Scientist: The surface this minibinder covers, on a DUF3990 domain-containing protein from Gammaproteobacteria, spans helices, strands and loops, mixing hydrophobic side chains with acidic ones.

The target is: MNEILSYHGTLESDGNNIVSGAIGVKLGGGELGQGFYLGDMAHEAFAWAKKRGARYKKPYAVVKFEMTEMDFFSFDILSIDRDIALYWKRKIKYKGVPQSYNFGVDMVWSPIVGGNIEDANQYKWESASAEKYLNGSSVLRVKV

The starting binder is: MIETITLTAKGHLDPVFDFLRRKAAYYGVDLEIVLLNPDEPDAPRLYEVTFEGDEENVEHMKELIERAAR

Predicted starting complex, target first:
Amino acid sequence: MNEILSYHGTLESDGNNIVSGAIGVKLGGGELGQGFYLGDMAHEAFAWAKKRGARYKKPYAVVKFEMTEMDFFSFDILSIDRDIALYWKRKIKYKGVPQSYNFGVDMVWSPIVGGNIEDANQYKWESASAEKYLNGSSVLRVKV
Amino acid sequence: MIETITLTAKGHLDPVFDFLRRKAAYYGVDLEIVLLNPDEPDAPRLYEVTFEGDEENVEHMKELIERAAR
């Protein structure tokens, strides 16, 4: 398979907008700063989506993203280990840097370090080029 | 087919290696990764990567890791 699968758990209304191509890297955020976050494990995306649905008493959704390996590896990727991800999560949480923090790359590839998760990774897409790509026709976006 | 490569990485490759191990399992490729310079934390990381499996799948895996290490 020459494809990379990734998943976004959210409220269903946001999921519908994402499927239609309304992704904004400046609209989202997470433990590594401002960006649009995808996970590599579907079960973690579902767990997150269910938690959000319960919190806001609204339907949840998971959006699956399919992109080619060729496209994925054409971007400027910064990969980090768990210790580095924990360091940045703490700096952002305790305001050592802004919560809108940007690493200055297209995508940060990191372990997920929040929520006591130990076996899943995340793709933090943070650039204008990334946003255009994720909203484009080269990426399949579908609710699962 | 058994093939071994050496590569230098600009970043920390743990998530990349997780990805590659899952791809290797899908393609039936045995993958071993050894950090050659663990005592040099400030230097670019140097890895020895060994692939064992069908030739087409090994060549695919090799291309993937070389792209990921750029």
């Amino acid at each position: 398979m020459n494809e990379i699968l990734s998943y976004h758990g959210t409220l269903e209304s946001d999921g519908n907008n994402i499927v239609s191509g309304a992704i904004g890297v400046k609209l989202g955020g997470g433990e590594l700063g401002q960006g649009f976050y995808l996970g590599d494990m579907a079960h973690e995306a579902f767990a997150w989506a269910k938690k959000r649905g319960a919190r806001y008493k609204k339907p949840y959704a998971v959006v699956k993203f399919e992109m080619t390996e060729m496209d994925f590896f054409s971007f400027d990727i910064l990969s980090i280990d768990r210790d580095i991800a924990l360091y940045w999560k703490r700096k952002i949480k305790y305001k050592g840097v802004p919560q809108s923090y940007n690493f200055g790359v297209d995508m940060v590839w990191s372990p997920i370090v929040g929520g006591n998760i130990e076996d899943a990774n995340q793709y933090k897409w943070e650039s204008a080029s990334a946003e255009k790509y994720l909203n484009g026709s080269s990426v399949l976006r579908v609710k699962v | 087919m058994i093939e071994t490569i050496t590569l230098t990485a600009k970043g920390h490759l743990d998530p990349v290696f997780d990805f590659l191990r899952r791809k290797a399992a899908y393609y039936g490729v045995d993958l071993e990764i050894v950090l050659l310079n663990p005592d040099e934390p400030d230097a670019p990381r140097l890895y020895e990567v060994t692939f064992e499996g069908d030739e087409e799948n090994v060549e695919h895996m090799k291309e993937l890791i070389e792209r990921a290490a750029r």

How do they meet?

Colleague: The binder's first helix lies across target I4, F73, W109 and P111, and the loop before it runs beside target S79 to D81. Its second helix faces target E69 and F73. All structures here are computer models, and every binding outcome is predicted from them rather than measured.

Scientist: Take each binder mutant against the baseline, the best design so far. What does D14E do to the strength of the complex?

Colleague: It is predicted to strengthen it, and becomes the baseline. At the start of the first helix, either acid touches target D81 and makes a backbone hydrogen bond to it, despite the like charges. The longer glutamate also reaches the backbone of target R82, while binder H12 gains a backbone bond with target I80. Those additions may explain the gain.

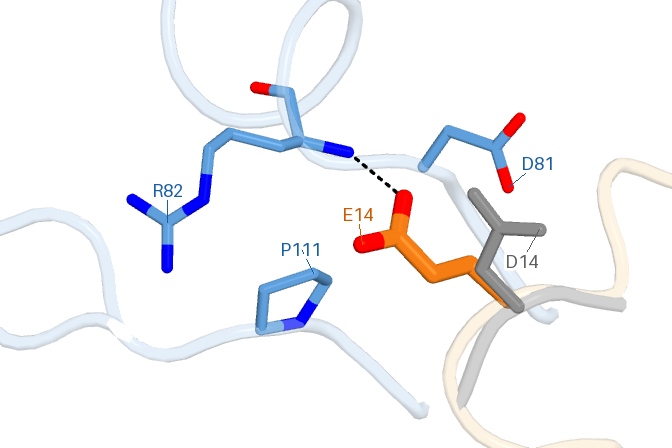
D14E beside target D81, R82 and P111, with the old side chain gray, the new one orange and target residues blue. In every panel, a dashed line is a polar contact in that particular model; the text follows the consensus of the predictions, so the two can differ.

Scientist: For P15E with L64E, which way does binding move?

Colleague: Sharply downward in the prediction, with no reliable bound arrangement. Binder P15 normally nestles against target W109, S110, P111 and N121, and binder L64 against target E69 and F73. Putting carboxylates against aromatic rings and near another acid is probably costly, though the two effects cannot be separated.

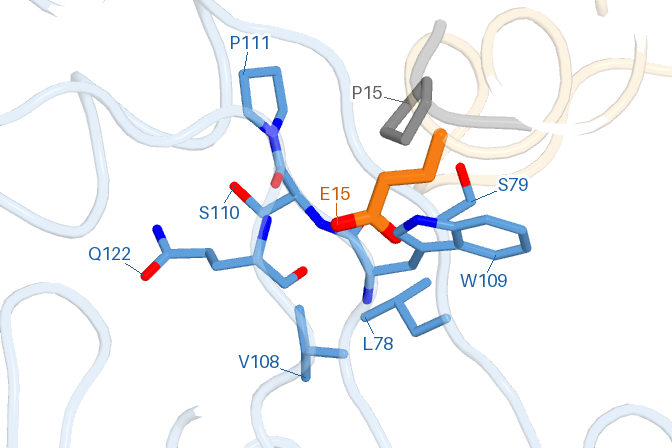
P15E, overlaid on the earlier pose, near target W109, S110 and P111.

Scientist: If V16W and R67I were the only differences from the baseline, would binding stay the same?

Colleague: No, predicted binding falls steeply, and the binder's placement becomes uncertain. In the baseline, its V16 meets target W109, and its R67 lies against target F73. Tryptophan may be too bulky for the valine's space, but the branched isoleucine could contribute too.

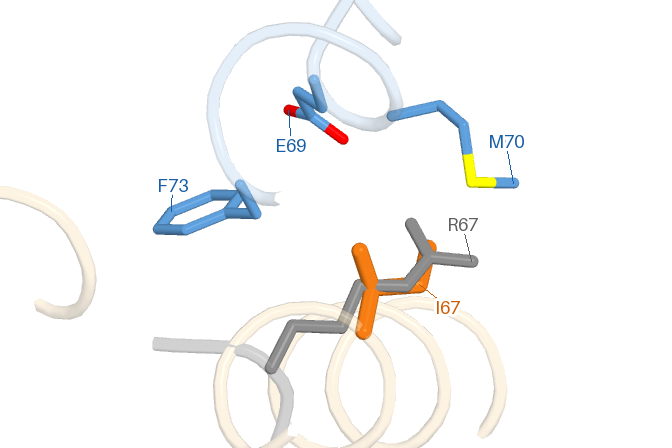
R67I with target E69, M70 and F73.

Scientist: Would E14G with L64Y compromise the binder's hold?

Colleague: Yes, the modelled hold weakens. Glycine gives up the hydrogen bonds to target D81 and R82, and may loosen the start of the helix. Tyrosine still touches target E69 and F73 and adds a hydrogen bond to E69, but binder K23 loses its bond to the backbone of target E3. Neither mutation can be blamed alone.

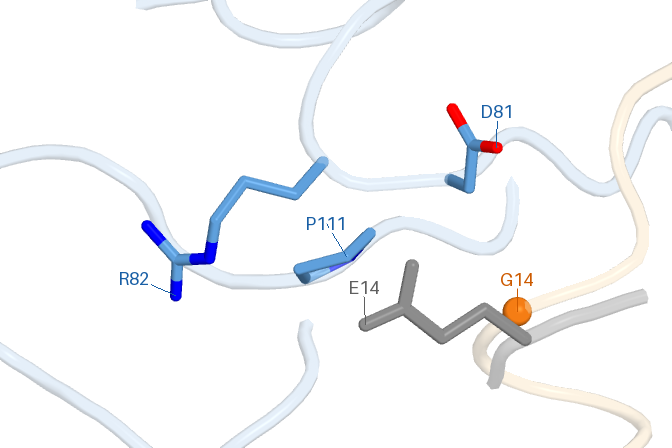
E14G with target D81, R82 and P111.

Scientist: What do K10N and E14V do to the complex?

Colleague: They are predicted to weaken it. Binder K10, in a loop, only grazes target D76, and asparagine makes no lasting contact. Valine keeps the packing and backbone bond with target D81 but cannot bond to R82 as glutamate does. Binder H12 also loses its backbone bond with target I80, and binder L64 leaves target F73, so several losses may add up.

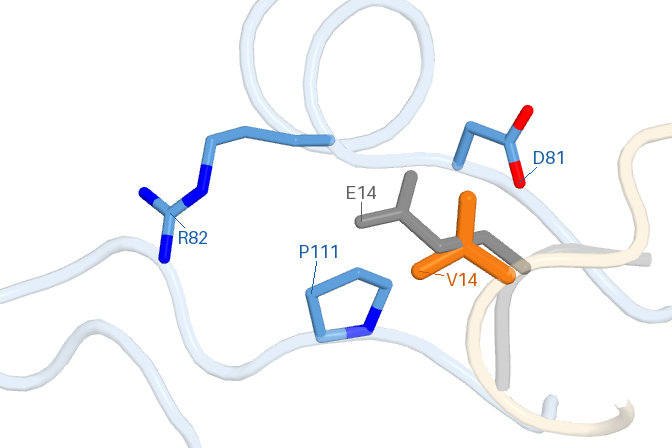
E14V with target D81, R82 and P111.

Scientist: In which direction, if any, do L13T and R67K shift binding?

Colleague: Upward, by prediction, and both join the baseline. In the loop, binder L13 only brushes target S79 and D81, whereas T13 makes a backbone hydrogen bond to D81. Binder H12 gives up its backbone pairing with target S79 and I80. Lysine rests on target F73 as arginine does. The visible change is in the loop, but the credit belongs to the pair.

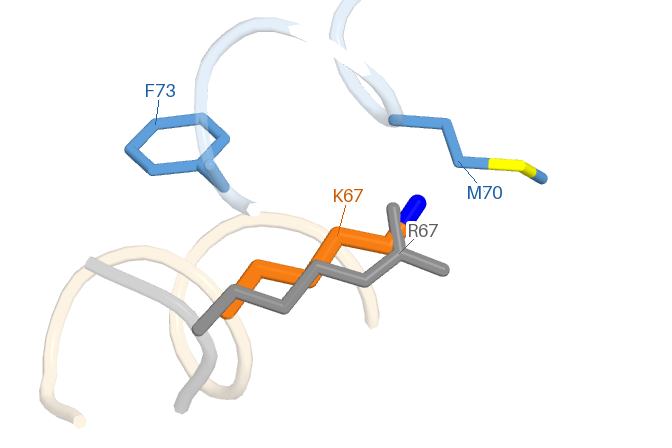
R67K with target M70 and F73.

Scientist: With E14P as the only difference, would binding remain the same?

Colleague: No, it is expected to drop greatly, and no convincing complex emerges. Binder E14 hydrogen-bonds to target D81 and R82. Proline has neither a backbone amide hydrogen nor a polar side chain, and its ring constrains the chain, which plausibly disrupts that arrangement.

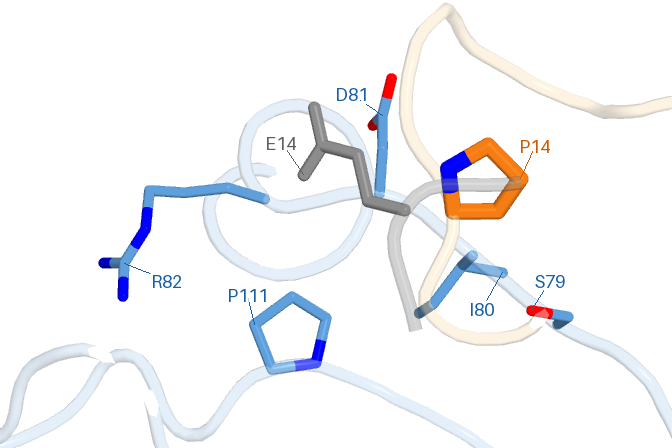
E14P with target S79, I80, D81, R82 and P111.

Scientist: Is T8I likely to compromise the hold?

Colleague: Unlikely; the predicted hold is about the same, so the baseline stands. On the binder's first strand, neither threonine nor isoleucine keeps contact with the target.

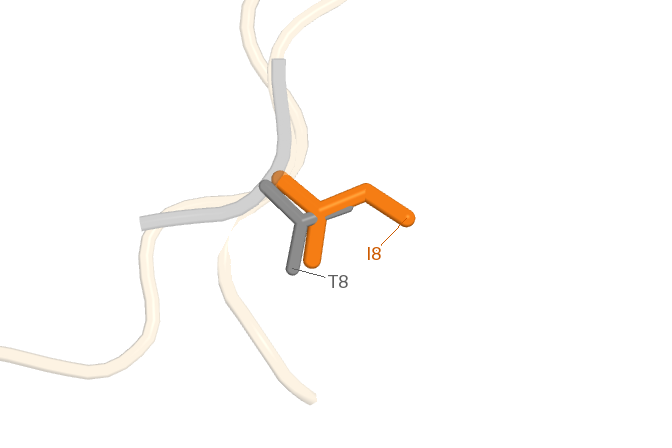
T8I, with no target residue close enough to draw.

Scientist: What does I2T do to the strength of the complex?

Colleague: Nothing notable is predicted, and it is not kept. This strand position trades a hydrophobic side chain for a smaller polar one, and neither engages the target.

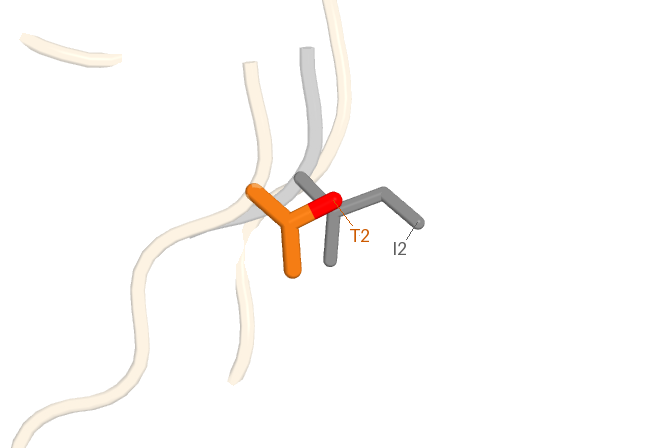
I2T, with no target residue close enough to draw.

Scientist: For T8I with Y26R, which way does binding go?

Colleague: Neither way appreciably, as computed, so the baseline stays. Binder position 8 remains off the interface. On the first helix, Y26 leans on target M1 and arginine does not, which suggests that this contact is dispensable.

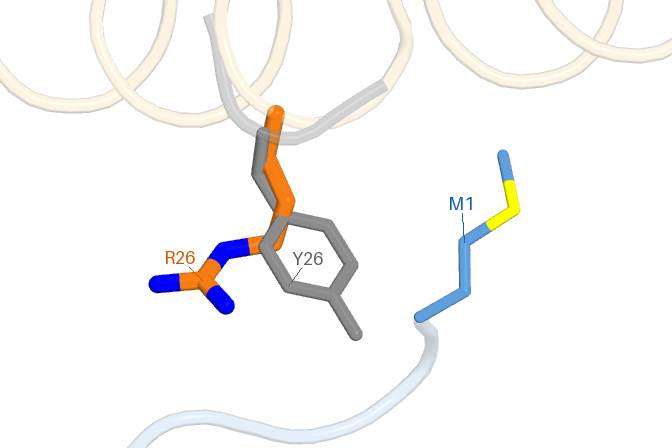
Y26R with target M1.

Scientist: If V16N were the only change, would binding stay level?

Colleague: No, predicted binding falls a long way, and the binder cannot be placed reliably. Its V16 sits against target W109. Asparagine is similar in size but polar, so the likely problem is burying an amide against that ring without hydrogen-bond partners.

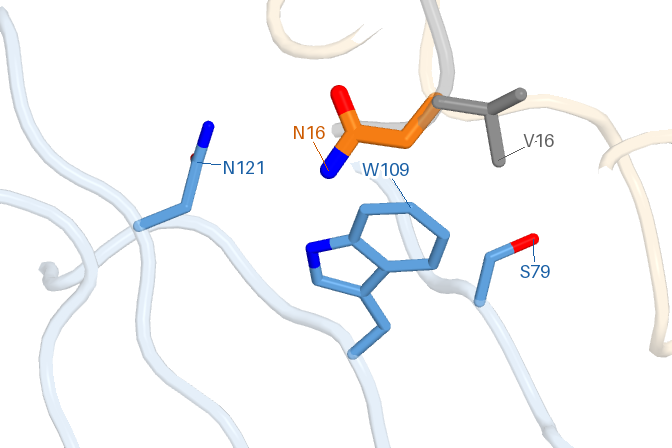
V16N, overlaid on the earlier pose, near target S79, W109 and N121.

Scientist: Would T13W, P15M, D18S and K23Y together compromise the hold?

Colleague: Yes, severely in the prediction, leaving no dependable bound structure. In the baseline, binder T13 bonds to target D81, P15 fits against the target's W109 patch, and D18 bonds to target N121. Binder K23 forms a salt bridge with target E69 and bonds to the backbone of target M1 and E3. Added bulk, lost reach or lost charge could each be responsible.

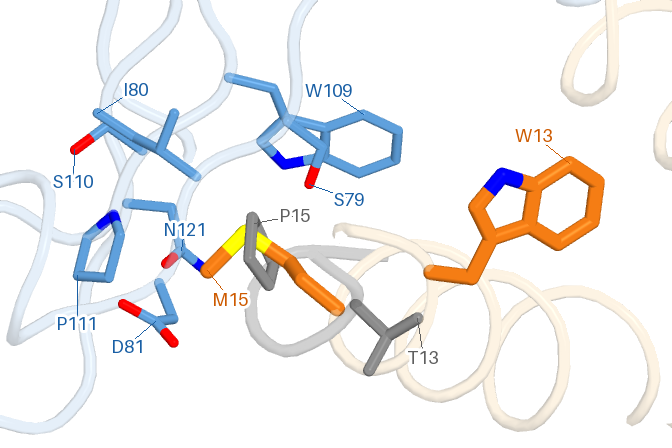
P15M and T13W with target S79, D81, W109, P111 and N121.

Scientist: What do T13F and Y26I do to the complex?

Colleague: They weaken the modelled complex. Phenylalanine only skims target S79 and D81, losing the backbone bond to D81, and isoleucine loses the tyrosine's packing on target M1. Since losing that packing is tolerated with Y26R, I suspect the large ring in the loop, though it is not tested alone.

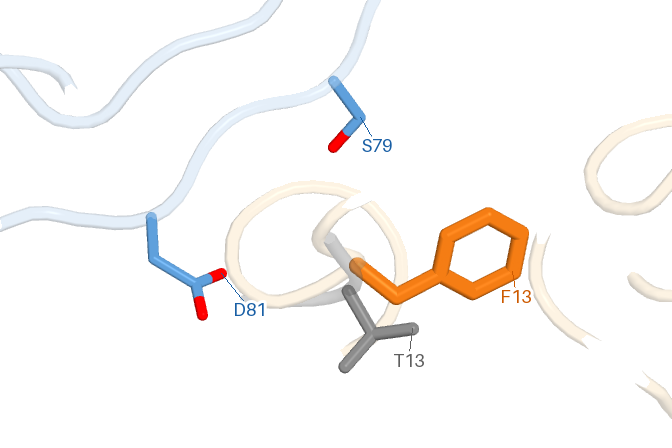
T13F with target S79 and D81.

Scientist: For L64K, what is the direction of any change?

Colleague: Downward: predicted binding deteriorates. Lysine gains a salt bridge with target E69 and a hydrogen bond to target N2, but gives up leucine's packing on target E69 and F73. The loop's contacts also shift, with binder T13 taking over target S79 and I80 from binder H12 and losing its bond to target D81. The new polar contacts apparently do not repay the lost hydrophobic cover.

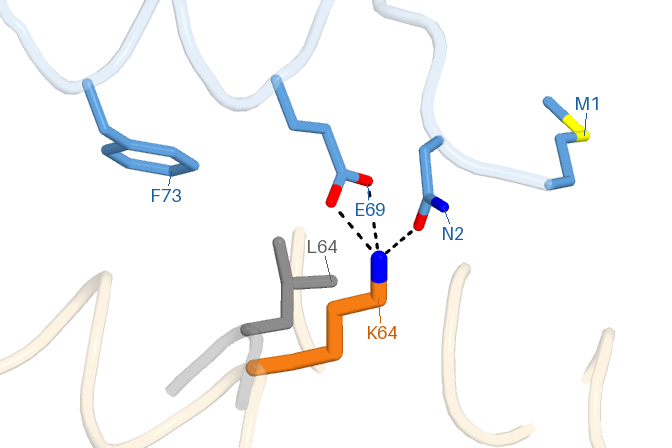
L64K with target M1, N2, E69 and F73.

Scientist: With I2T, E3V, Y26R and I65A together, would binding remain the same?

Colleague: No, it is predicted to increase, and all four enter the baseline. None of the new residues, on the first strand or either helix, holds a target contact, and the tyrosine's packing on target M1 goes. Elsewhere, binder P15 trades target N121 for I80, and binder R22 gains a bond to the backbone of target D119. The effect may be indirect; the contacts do not reveal which mutation matters.

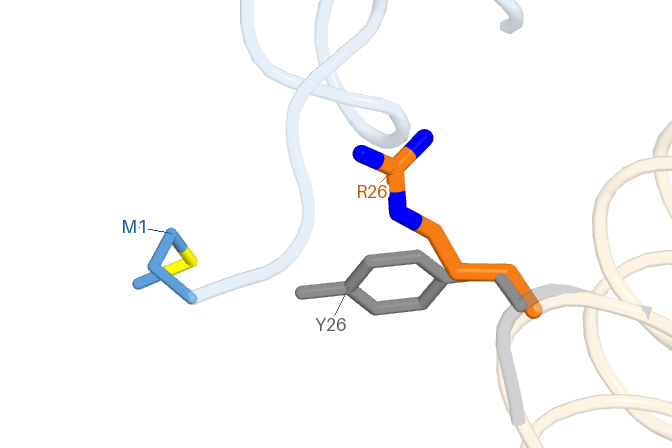
Y26R with target M1.

Scientist: Would V16T with F19P compromise the hold?

Colleague: Yes, the expected loss is large, with no trustworthy placement. Binder F19 spans target I4, F73 and W109, and binder V16 also touches that tryptophan. Proline removes the aromatic ring and probably distorts the helix, while threonine brings a hydroxyl to a hydrophobic contact. Either could do the damage.

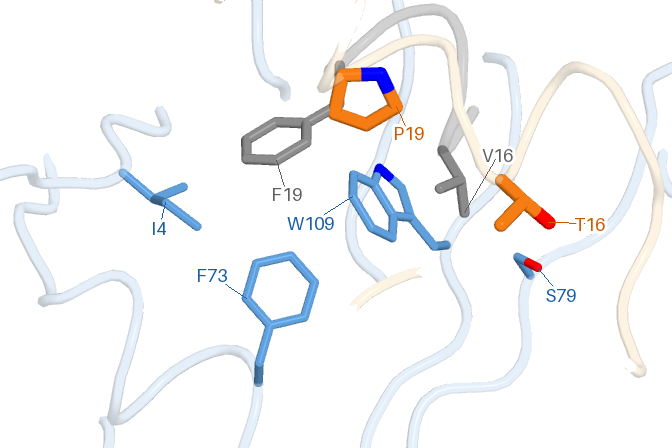
F19P and V16T, overlaid on the earlier pose, near target I4, F73, S79 and W109.

Scientist: What does T8I do to the complex on this baseline?

Colleague: Again nothing notable in the prediction, and it is left out. With either side chain, this strand position stays clear of the target.

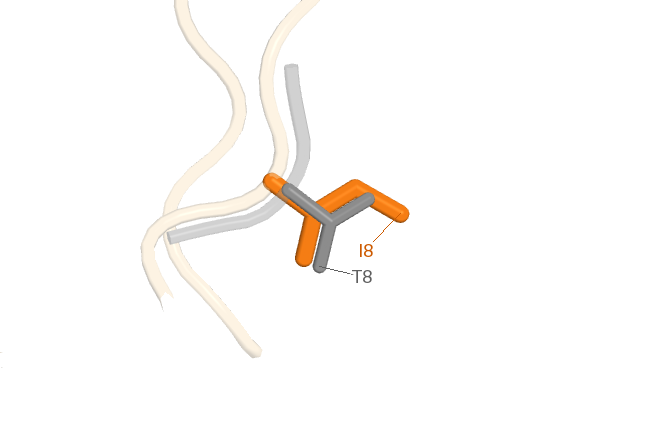
T8I, with no target residue close enough to draw.

Scientist: Which way does binding move with P15N, F19M, K23Q and R70K?

Colleague: Far downward, as computed, and the bound geometry is uncertain. Binder P15 normally touches target I80 and W109 to P111, binder F19 covers target I4, F73 and W109, and binder K23 pairs with target E69. The replacements are respectively polar, flexible and uncharged, so each could undo a contact. Binder R70 has no lasting partner in the baseline and seems a less likely cause.

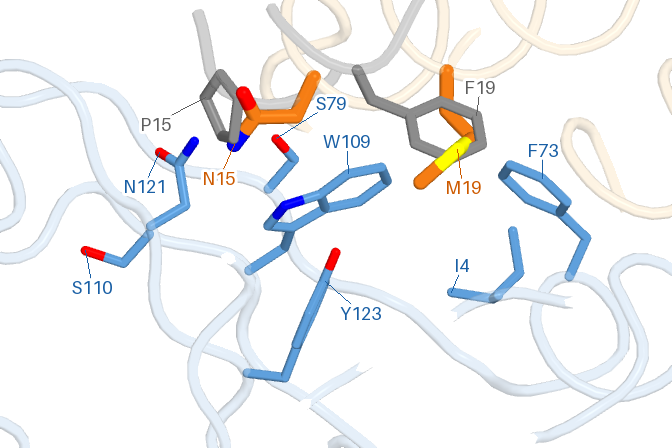
P15N and F19M with target I4, F73, W109, S110 and N121.

Scientist: If H12Y were the only difference, would binding stay the same?

Colleague: No, predicted binding increases, making this the baseline. Histidine touches target I80, D81 and I84 and bonds to S79 and D81, yet tyrosine keeps no regular contact. Instead, binder T13 settles against target S79 and I80, exchanging its bond to D81 for one to S79. Binder E14 loses its packing on target D81 and its bond to R82. The loop may sit more comfortably, but these exchanges do not clearly explain the gain.

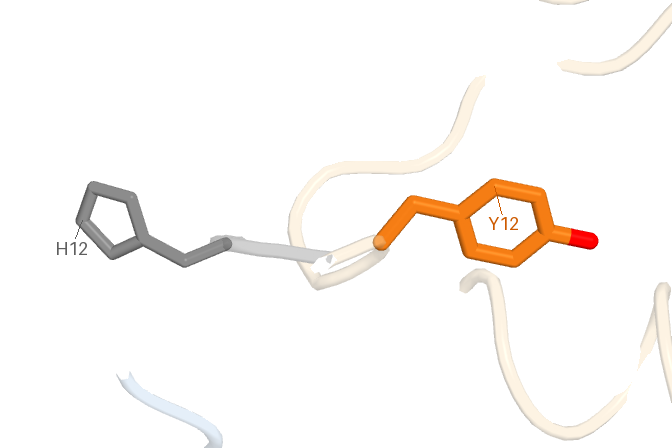
H12Y, with the old binder overlaid on the new pose and no target residue close enough to draw.

Scientist: Which design comes out best overall?

Colleague: That one, carrying I2T, E3V, H12Y, L13T, D14E, Y26R, I65A and R67K. It is predicted to bind far better than the start, with a confidently modelled interface.

Its sequence is: MTVTITLTAKGYTEPVFDFLRRKAARYGVDLEIVLLNPDEPDAPRLYEVTFEGDEENVEHMKELAEKAAR

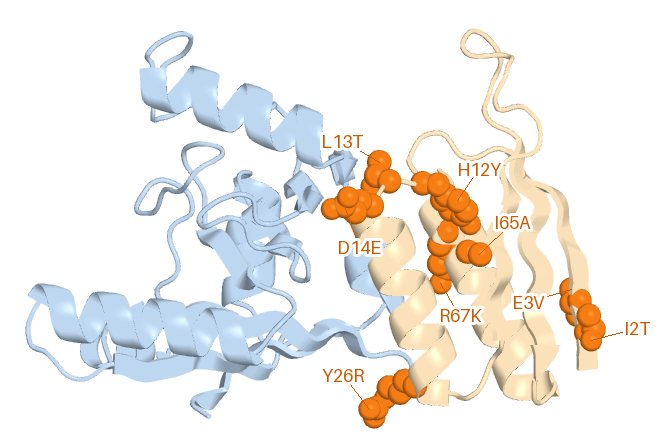
The whole final complex, with the target pale blue, the binder pale orange and side chains that differ from the start as orange spheres.

Scientist: So what does this target want from a binder?

Colleague: The predictions favor a hydrophobic center: compact P15 and V16 against target W109, aromatic F19 across target I4, F73 and W109, and L64 on target F73, alongside binder K67 and A68. Single mutations support V16 and L64, whereas the case for P15 and F19 rests on contacts and combined mutants.

Around that center, the favored design keeps polar partners: binder R22 and K23 pair with target D40 and E69, and binder D18 bonds to target N121. Along target S79 to D81, the predictions prefer a small hydrogen-bonding threonine at binder position 13 and glutamate at 14, with tyrosine over histidine at 12 even without a direct contact. Binder positions 2, 8 and 26 tolerate some change.

They argue against proline at binder position 14, a polar amide at 16 and charge at 64, even when it buys a salt bridge. More tentatively, they disfavor large rings at 13 or 16, replacing P15 or F19, and removing the positive charge at 23.